Designing a nanobody against a BrnT family toxin

The target is a BrnT family toxin from a Terriglobia bacterium: MNFDWDDANRKHVARHAIGQEEAEDALLIEPSEFELQDHDREDRGLCFGRSRRGRLLTVFYTVRRGKTRVVTAYDMTKEQQLLYFEGQ

The starting nanobody, numbered sequentially along its chain, is: QVQLVETGGGLVQAGGSLRLSCATSGFSVRSNYMGWYRQAPGKERELVASIRVLGYTNYADSVKGRFTISRDNAKNTISLEMNSLKPDDTAVYYCNIVGSGYRFRSNWGQGTQVTVSS

This is the structural model for those sequences.
Amino acid sequence: MNFDWDDANRKHVARHAIGQEEAEDALLIEPSEFELQDHDREDRGLCFGRSRRGRLLTVFYTVRRGKTRVVTAYDMTKEQQLLYFEGQ
Amino acid sequence: QVQLVETGGGLVQAGGSLRLSCATSGFSVRSNYMGWYRQAPGKERELVASIRVLGYTNYADSVKGRFTISRDNAKNTISLEMNSLKPDDTAVYYCNIVGSGYRFRSNWGQGTQVTVSS
């Protein structure tokens, strides 16, 4: 995956104390994935995954010009962790 | 009811090509992370190719540059183009959902046998 980072999305994930590398890891390391339908703008992927250090993350992403753009990321909720581990 | 039907396997000589197909029903390939797995005798089932919901593909190192996964949303199918086949590619090939649906869906197809002779 080639990633599309700028100040906007980097700052957005940083609000949740999430680094760029952690969000990237969650899209690559044992991901579970669902499609989000966004008829007004663009298709978005919802991904549950983990960082290389084991942090459990929810990542929303899109594809722009062949690059992966992280829209937002945050720590999985308890309910999301249940879904993630039941899917493993 | 979820069903997965793999076809297109056969016996080929090393260096040959095959195209596998996976017909799915009971869910949409458009909306799911899909993969091709293989299992050789005495080995664990391994993911060899996958296609993400938004179209990214990934391949095991052993098949990179030789295998291509594709998806046809209108036919609700995924395919695996296999080129430059090697004896080590001999296995039963399966398709399924990757990730959270995988374990809950314990619903593997019969698979399709690929045999590559030297």
């Amino acid at each position: 995956m080639n990633f599309d980072w700028d100040d906007a999305n980097r700052k957005h994930v940083a609000r949740h104390a999430i680094g760029q590398e952690e969000a990237e890891d969650a899209l690559l390391i044992e991901p579970s994935e669902f499609e989000l339908q966004d008829h007004d703008r663009e298709d978005r992927g919802l991904c549950f995954g983990r960082s290389r250090r084991g942090r459990l993350l929810t990542v929303f992403y899109t594809v722009r010009r062949g690059k992966t753009r992280v829209v937002t990321a945050y720590d999985m909720t308890k309910e999301q962790q249940l879904l993630y581990f039941e899917g493993q | 009811q979820v069903q997965l039907v793999e076809t297109g396997g056969g016996l080929v000589q090393a260096g040959g090509s095959l195209r596998l197909s996976c017909a799915t029903s009971g869910f949409s390939v458009r909306s799911n992370y899909m993969g091709w797995y293989r299992q050789a005798p005495g080995k664990e089932r391994e993911l060899v190719a996958s296609i993400r919901v938004l179209g990214y593909t990934n391949y095991a190192d052993s098949v990179k540059g030789r295998f291509t996964i594709s998806r046809d949303n209108a036919k609700n199918t995924i395919s695996l183009e296999m080129n430059s086949l090697k004896p080590d590619d001999t296995a039963v090939y399966y398709c399924n959902i990757v990730g959270s649906g995988y374990r809950f869906r314990s619903n593997w197809g019969q698979g399709t046998q690929v045999t590559v002779s030297s």

All structures and binding effects here are computed predictions that only experiments could confirm.

1. The binder's Arg30 forms salt bridges with target Glu35 and Asp43, while its Ser31 grazes Glu35. Suppose we change arginine 30 to lysine and serine 31 to leucine. What happens to binding? Prediction: It probably weakens. The mutant cannot be placed reliably on the target, so its contacts offer no explanation, and the starting design stays.

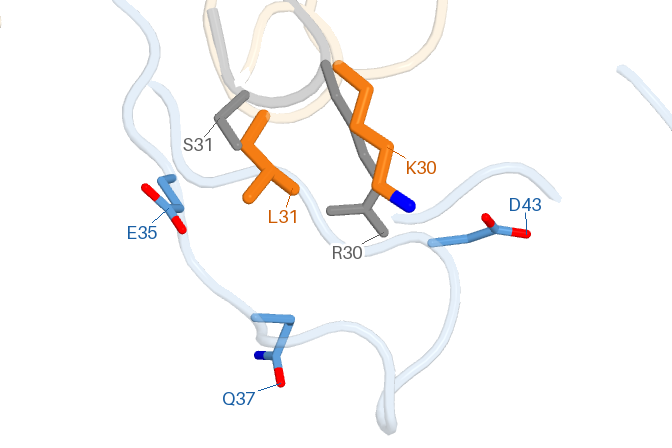
Arginine 30 to lysine and serine 31 to leucine near target Glu35 and Asp43, with old side chains gray, new ones orange and target residues blue. Throughout, dashed lines are the polar contacts of just the one model drawn; the discussion ignores those that don't recur across predictions.

2. Binder Arg52 forms a salt bridge with target Glu33, rests on Pro31 and hydrogen-bonds to the Leu27 backbone. Its neighbor Val53 lies along target Glu33 to Glu35. Does changing arginine 52 to lysine and valine 53 to leucine strengthen the hold? Prediction: No, binding is expected to weaken. No trustworthy pose emerges. Lysine keeps the charge but may lack the reach and hydrogen-bonding geometry of arginine, though the larger leucine could also be responsible.

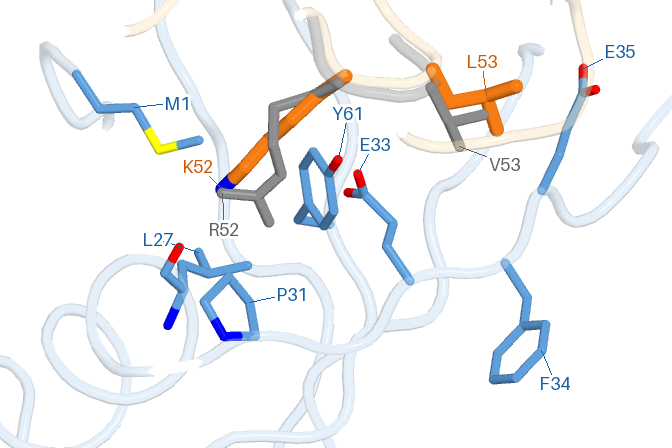
Arginine 52 to lysine and valine 53 to leucine near target Leu27, Pro31 and Glu33.

3. Does changing serine 31 to alanine, beside target Glu35, and arginine 52 to lysine, at the salt bridge with target Glu33, undermine the best design so far? Prediction: Yes, it likely does. The binder's placement is again uncertain. Two weaker mutants now share Lys52, which suggests a preference for arginine, although neither tests it alone.

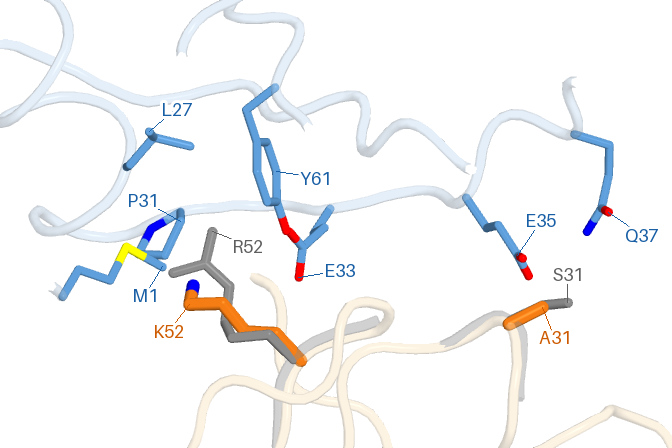
Serine 31 to alanine and arginine 52 to lysine near target Glu33 and Glu35.

4. Binder Tyr33 sits against target Pro31 and Glu33, and the backbone of binder Ser100 hydrogen-bonds to target Ser32. True or false: changing tyrosine 33 to phenylalanine and serine 100 to proline leaves the binder binding less well? Prediction: False; it is expected to bind better, and both changes carry forward. Phe33 keeps the same partners, so the hydroxyl seems dispensable. Pro100 trades the hydrogen bond for contact with target Tyr84, and its rigid ring may steady CDR3, the third binding loop.

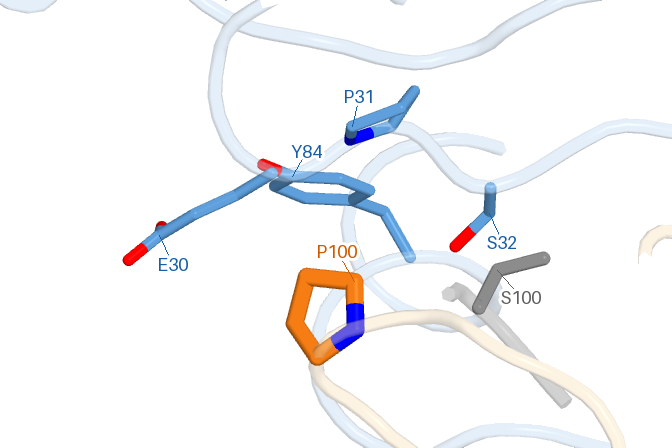
Serine 100 to proline near target Ser32 and Tyr84.

5. Binder Pro100 now touches target Tyr84, and binder Gly101 shares a backbone hydrogen bond with the same residue. What should we expect from changing proline 100 to serine and glycine 101 to leucine? Prediction: Binding is likely much impaired relative to the best design so far. There is no dependable pose to inspect. Proline restricts a backbone while glycine permits unusual bends, so replacing both may spoil the loop's shape.

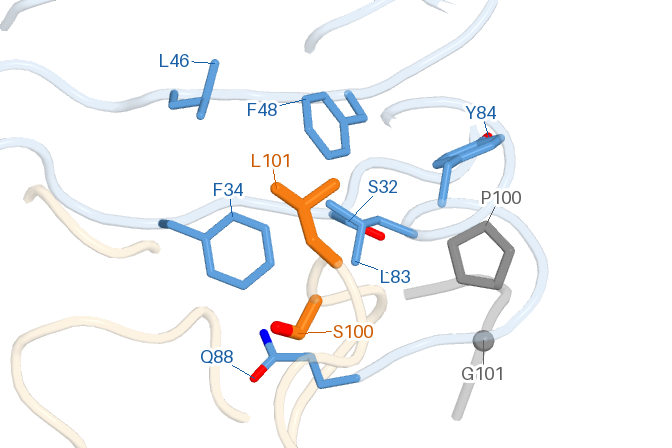
Proline 100 to serine and glycine 101 to leucine near target Ser32, Phe34 and Tyr84.

6. Binder Tyr56 leans on target Met1, and binder Gly101 bonds to the backbone of target Tyr84. Suppose we change tyrosine 56 to phenylalanine and glycine 101 to glutamate. How does binding respond? Prediction: It probably weakens sharply. The modelled complex is too uncertain to read. Glutamate may bring unwelcome bulk and negative charge near target Glu86, but the lost tyrosine hydroxyl could matter too.

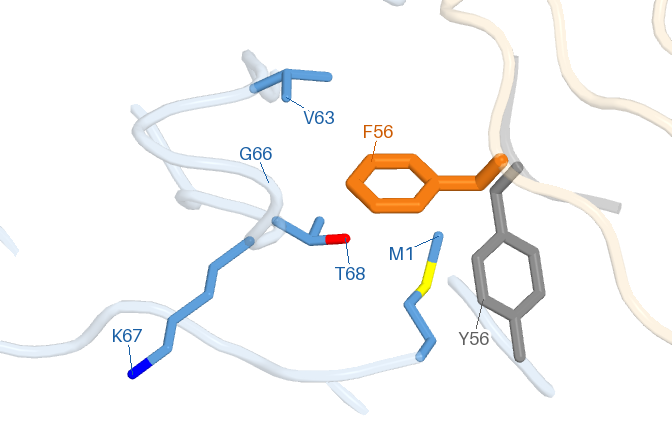
Tyrosine 56 to phenylalanine near target Met1, Val63 and Thr68.

7. Binder Asn32 only brushes target Glu33 and Phe34, as binder Val98 does target Pro31 and Ser32. Does changing asparagine 32 to arginine and valine 98 to isoleucine strengthen the hold? Prediction: Yes, computed binding strengthens greatly, and both changes are kept. Arg32 lies against target Phe34, while Ile98 remains peripheral and binder Arg52 slips off target Pro31. Arginine plausibly suits an aromatic ring flanked by glutamates, though isoleucine may help by supporting its loop.

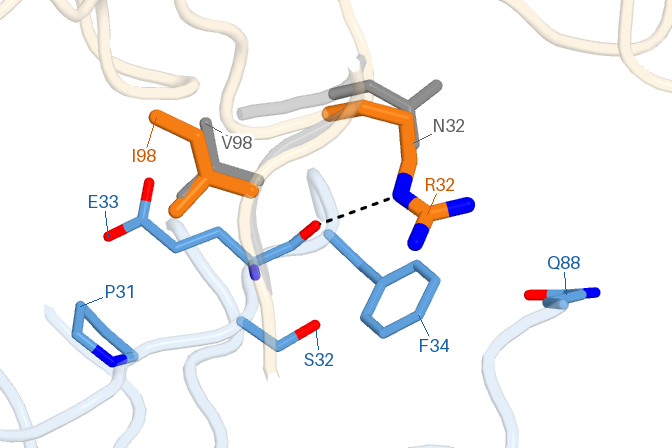
Asparagine 32 to arginine and valine 98 to isoleucine near target Pro31, Ser32 and Phe34.

8. Binder Arg32 contacts target Phe34, and binder Arg105 hydrogen-bonds to the backbone of target Glu86. Does changing arginine 32 to phenylalanine and arginine 105 to glutamate undermine the design? Prediction: Yes, binding is expected to suffer. Phe32 still meets target Phe34, and binder Phe33 gains a backbone bond with target Glu33, but Glu105 finds no lasting partner. Removing positive charges and adding a negative one probably suits this acidic surface poorly.

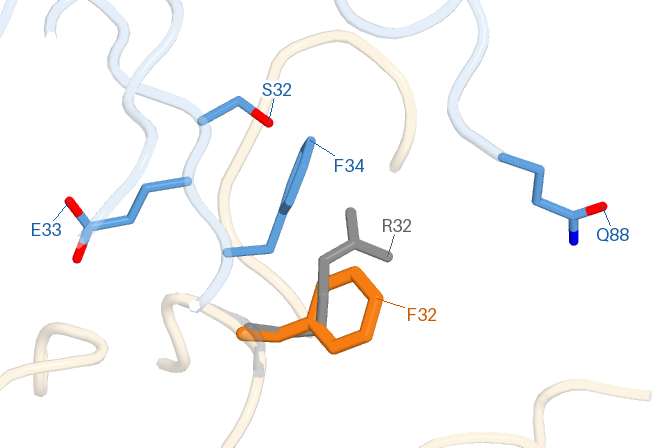
Arginine 32 to phenylalanine near target Glu33 and Phe34.

9. Binder Gly99 skims target Pro31 and Ser32, while binder Gly101 bonds to target Tyr84. True or false: changing glycine 99 to arginine and glycine 101 to serine weakens binding? Prediction: True, it likely binds far less well. The binder shifts, with Arg99 reaching target Glu30, Pro31 and Gln88, and Ser101 meeting target Phe34. Positions 100 and 101 both let go of target Tyr84, so the added side chains seem to gain contacts by displacing the loop.

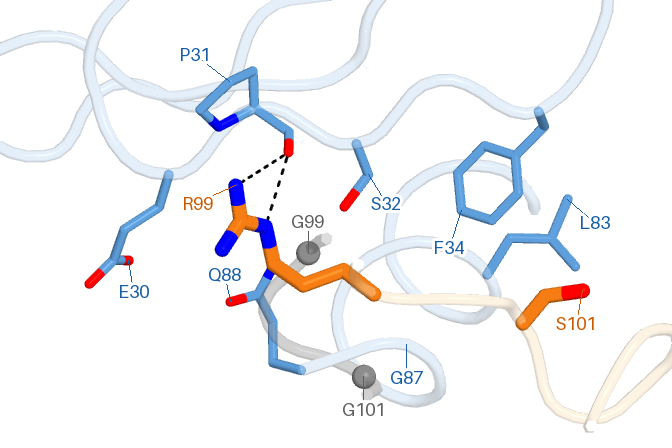
Glycine 99 to arginine and glycine 101 to serine near target Glu30, Pro31 and Phe34.

10. Binder Arg30 pairs with target Glu35, and binder Gly101 with the backbone of target Tyr84. What is the expected outcome of changing arginine 30 to histidine and glycine 101 to threonine? Prediction: Binding is likely severely impaired. No convincing arrangement is found. Every replacement of Gly101 has accompanied a large loss, hinting that a side chain fits badly there, though each comes with a second change.

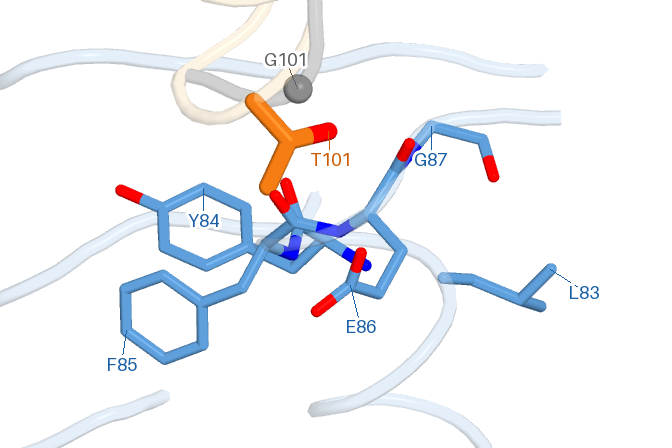
Glycine 101 to threonine near target Tyr84, Phe85 and Glu86.

11. Binder Leu54 nestles between the target segments Asp43 to Gly45 and Tyr61 to Val63, while binder Tyr102 hardly reaches target Gly87. Suppose we change leucine 54 to phenylalanine and tyrosine 102 to phenylalanine. What happens to binding? Prediction: It probably weakens. Phe54 keeps the same neighbors, and Phe102 gains backbone bonds with target Phe85 and Glu86, so the contacts do not explain the loss. Perhaps a ring fits less comfortably at position 54.

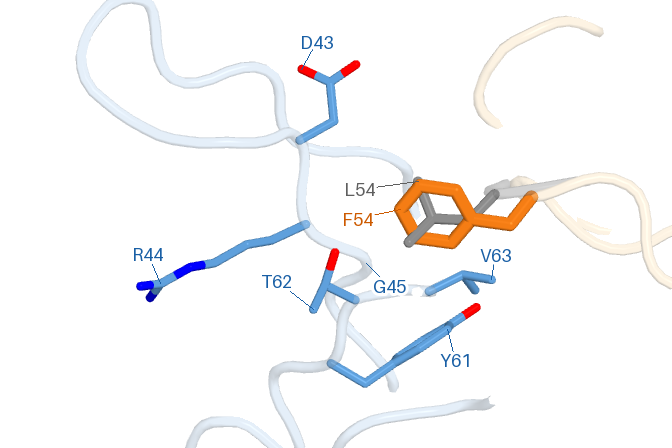
Leucine 54 to phenylalanine near target Gly45, Tyr61 and Val63.

12. Binder Arg30 has its salt bridge to target Glu35, and binder Tyr102 its faint contact with target Gly87. Does changing arginine 30 to tyrosine and tyrosine 102 to threonine tighten the hold? Prediction: No, modelled binding gets much weaker. Neither new residue engages the target consistently, and binder Gly101 loses its bond to target Tyr84. A disturbed CDR3 may be the cause, possibly compounded by the lost positive charge.

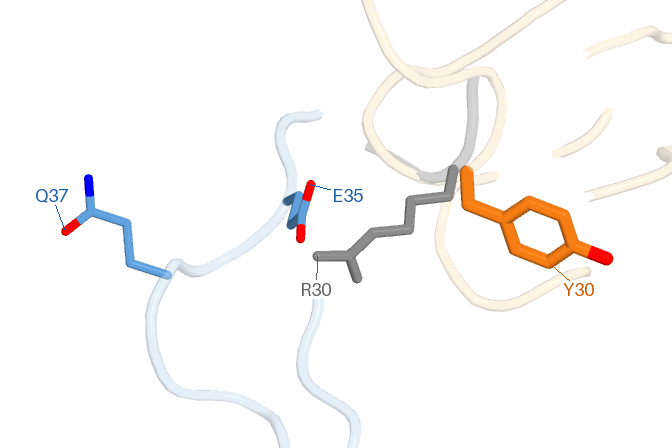
Arginine 30 to tyrosine near target Glu35 and Gln37.

13. Binder Phe104 has no regular partner, while binder Arg105 bonds to the backbone of target Glu86. Does changing phenylalanine 104 to tyrosine and arginine 105 to lysine undermine the best design so far? Prediction: No, it likely builds on it, and both changes are kept. Tyr104 settles against target Gly87 and Gln88, and binder Arg52 regains target Pro31. Lys105 gives up the hydrogen bond but preserves the charge. The more polar ring may suit the target's chain end, though neither change is tested alone.

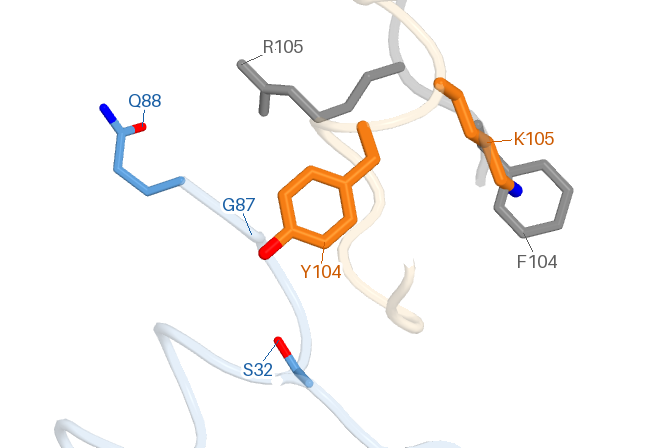
Phenylalanine 104 to tyrosine and arginine 105 to lysine near target Gly87 and Gln88.

14. Binder Arg32 and Pro100 rest on target Phe34 and Tyr84, respectively. True or false: changing arginine 32 to tyrosine and proline 100 to serine weakens binding? Prediction: True, the expected loss is large. Tyr32 still touches target Phe34, but Ser100 bonds to target Ser32 and leaves Tyr84. Binder Tyr102 also loses the backbone bonds with target Phe85 and Glu86 that it makes in the best design so far. Proline may organize this stretch, and the charge at position 32 may count too.

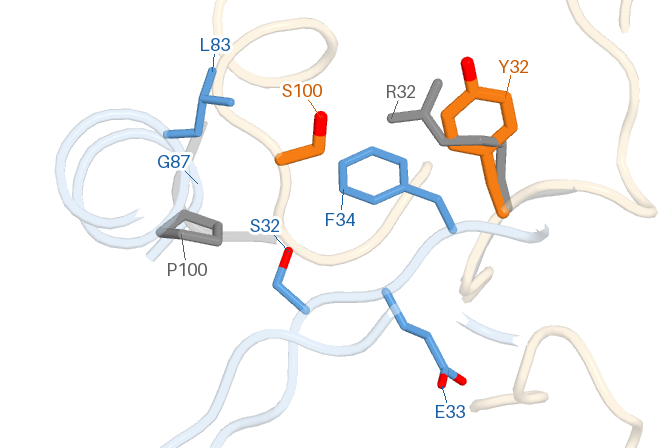
Arginine 32 to tyrosine and proline 100 to serine near target Ser32 and Phe34.

15. Binder Ser31 now shares a backbone bond with target Glu35, while binder Gly99 lightly touches target Pro31 and Ser32. What should we expect from changing serine 31 to tyrosine and glycine 99 to serine? Prediction: Binding is likely greatly impaired. Tyr31 keeps the bond and adds packing, and Ser99 makes only glancing contacts. However, binder Tyr102 and Arg103 lose their backbone pairing with the target's Phe85 and Glu86 stretch. Even a small side chain at position 99 may distort the loop, although Tyr31 could contribute.

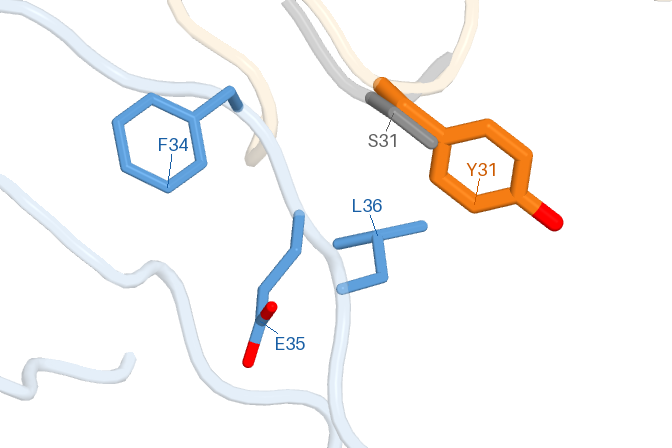
Serine 31 to tyrosine near target Phe34, Glu35 and Leu36.

16. Binder Arg30 by now has no persistent contact, while binder Leu54 fills the patch around target Gly45, Tyr61 and Val63. Suppose we change arginine 30 to lysine and leucine 54 to glycine. How does binding fare? Prediction: It probably weakens a great deal. Lys30 makes a salt bridge with target Glu35, but Gly54 scarcely reaches the patch. The new charge pair apparently cannot repay the loss of leucine's nonpolar packing.

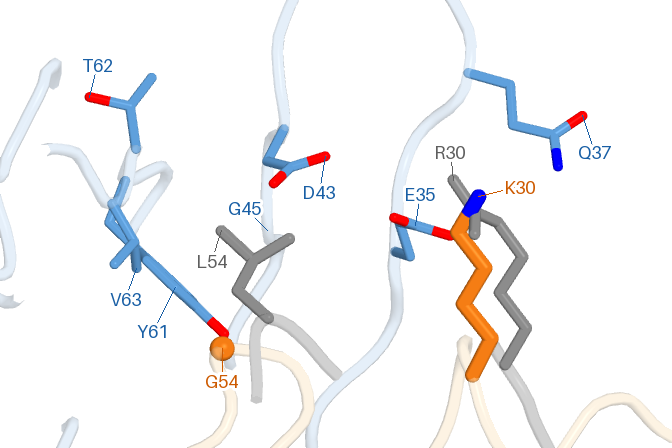
Arginine 30 to lysine and leucine 54 to glycine near target Glu35, Tyr61 and Val63.

17. Binder Arg52 engages target Met1, Leu27, Pro31 and Glu33, while binder Arg103 holds target Glu86 through a salt bridge and a backbone bond. Does changing arginine 52 to glycine and arginine 103 to tyrosine strengthen the hold? Prediction: No, computed binding gets far weaker. The mutant has no reliable placement. Both changes remove the partner of a target glutamate, a plausible cause whose cost cannot be divided between them.

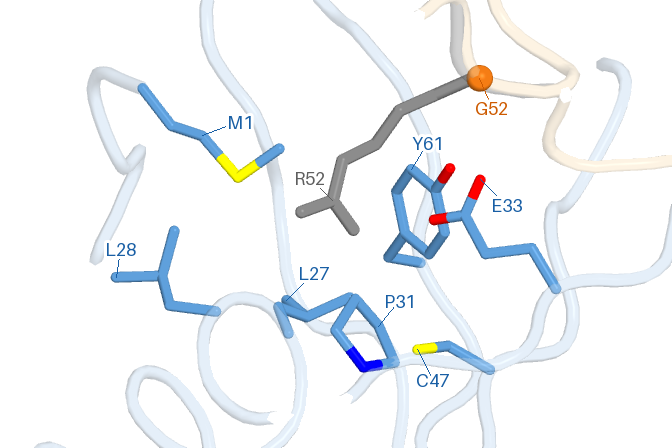
Arginine 52 to glycine near target Leu27, Pro31 and Glu33.

The best design overall is mutant 13, predicted to bind far better than the start, with a confidently modelled interface. It carries Phe33 and Pro100 from mutant 4, Arg32 and Ile98 from mutant 7, and its own Tyr104 and Lys105.

Its sequence is: QVQLVETGGGLVQAGGSLRLSCATSGFSVRSRFMGWYRQAPGKERELVASIRVLGYTNYADSVKGRFTISRDNAKNTISLEMNSLKPDDTAVYYCNIIGPGYRYKSNWGQGTQVTVSS

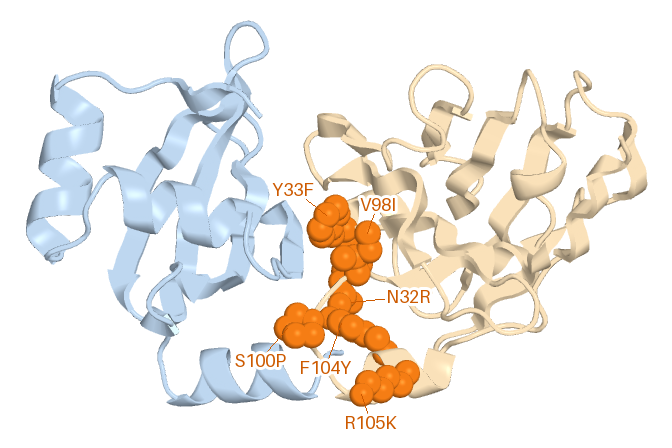
The final complex, with the target pale blue, the binder pale orange and side chains that differ from the start as orange spheres.

Because the changes come in pairs, preferences at single positions are inferences. Around the target's Pro31 to Glu35 stretch, the predictions favor binder Arg52 paired with target Glu33, binder Arg32 against target Phe34, and an aromatic ring at binder position 33. For the patch around target Gly45, Tyr61 and Val63, they favor a medium-sized nonpolar side chain at binder position 54, with leucine ahead of both phenylalanine and glycine.

Along the target's Tyr84 to Gln88 tail, the predictions favor a CDR3 that pairs backbone to backbone. The binder's Gly99, Pro100 and Gly101 appear to set that shape, its Tyr102 and Arg103 continue the pairing, and its Tyr104 covers the chain end. They count against adding side chains at those glycines, giving up positive charge at binder positions 32, 52, 103 or 105, and gaining new contacts at the cost of the loop's backbone hydrogen bonds.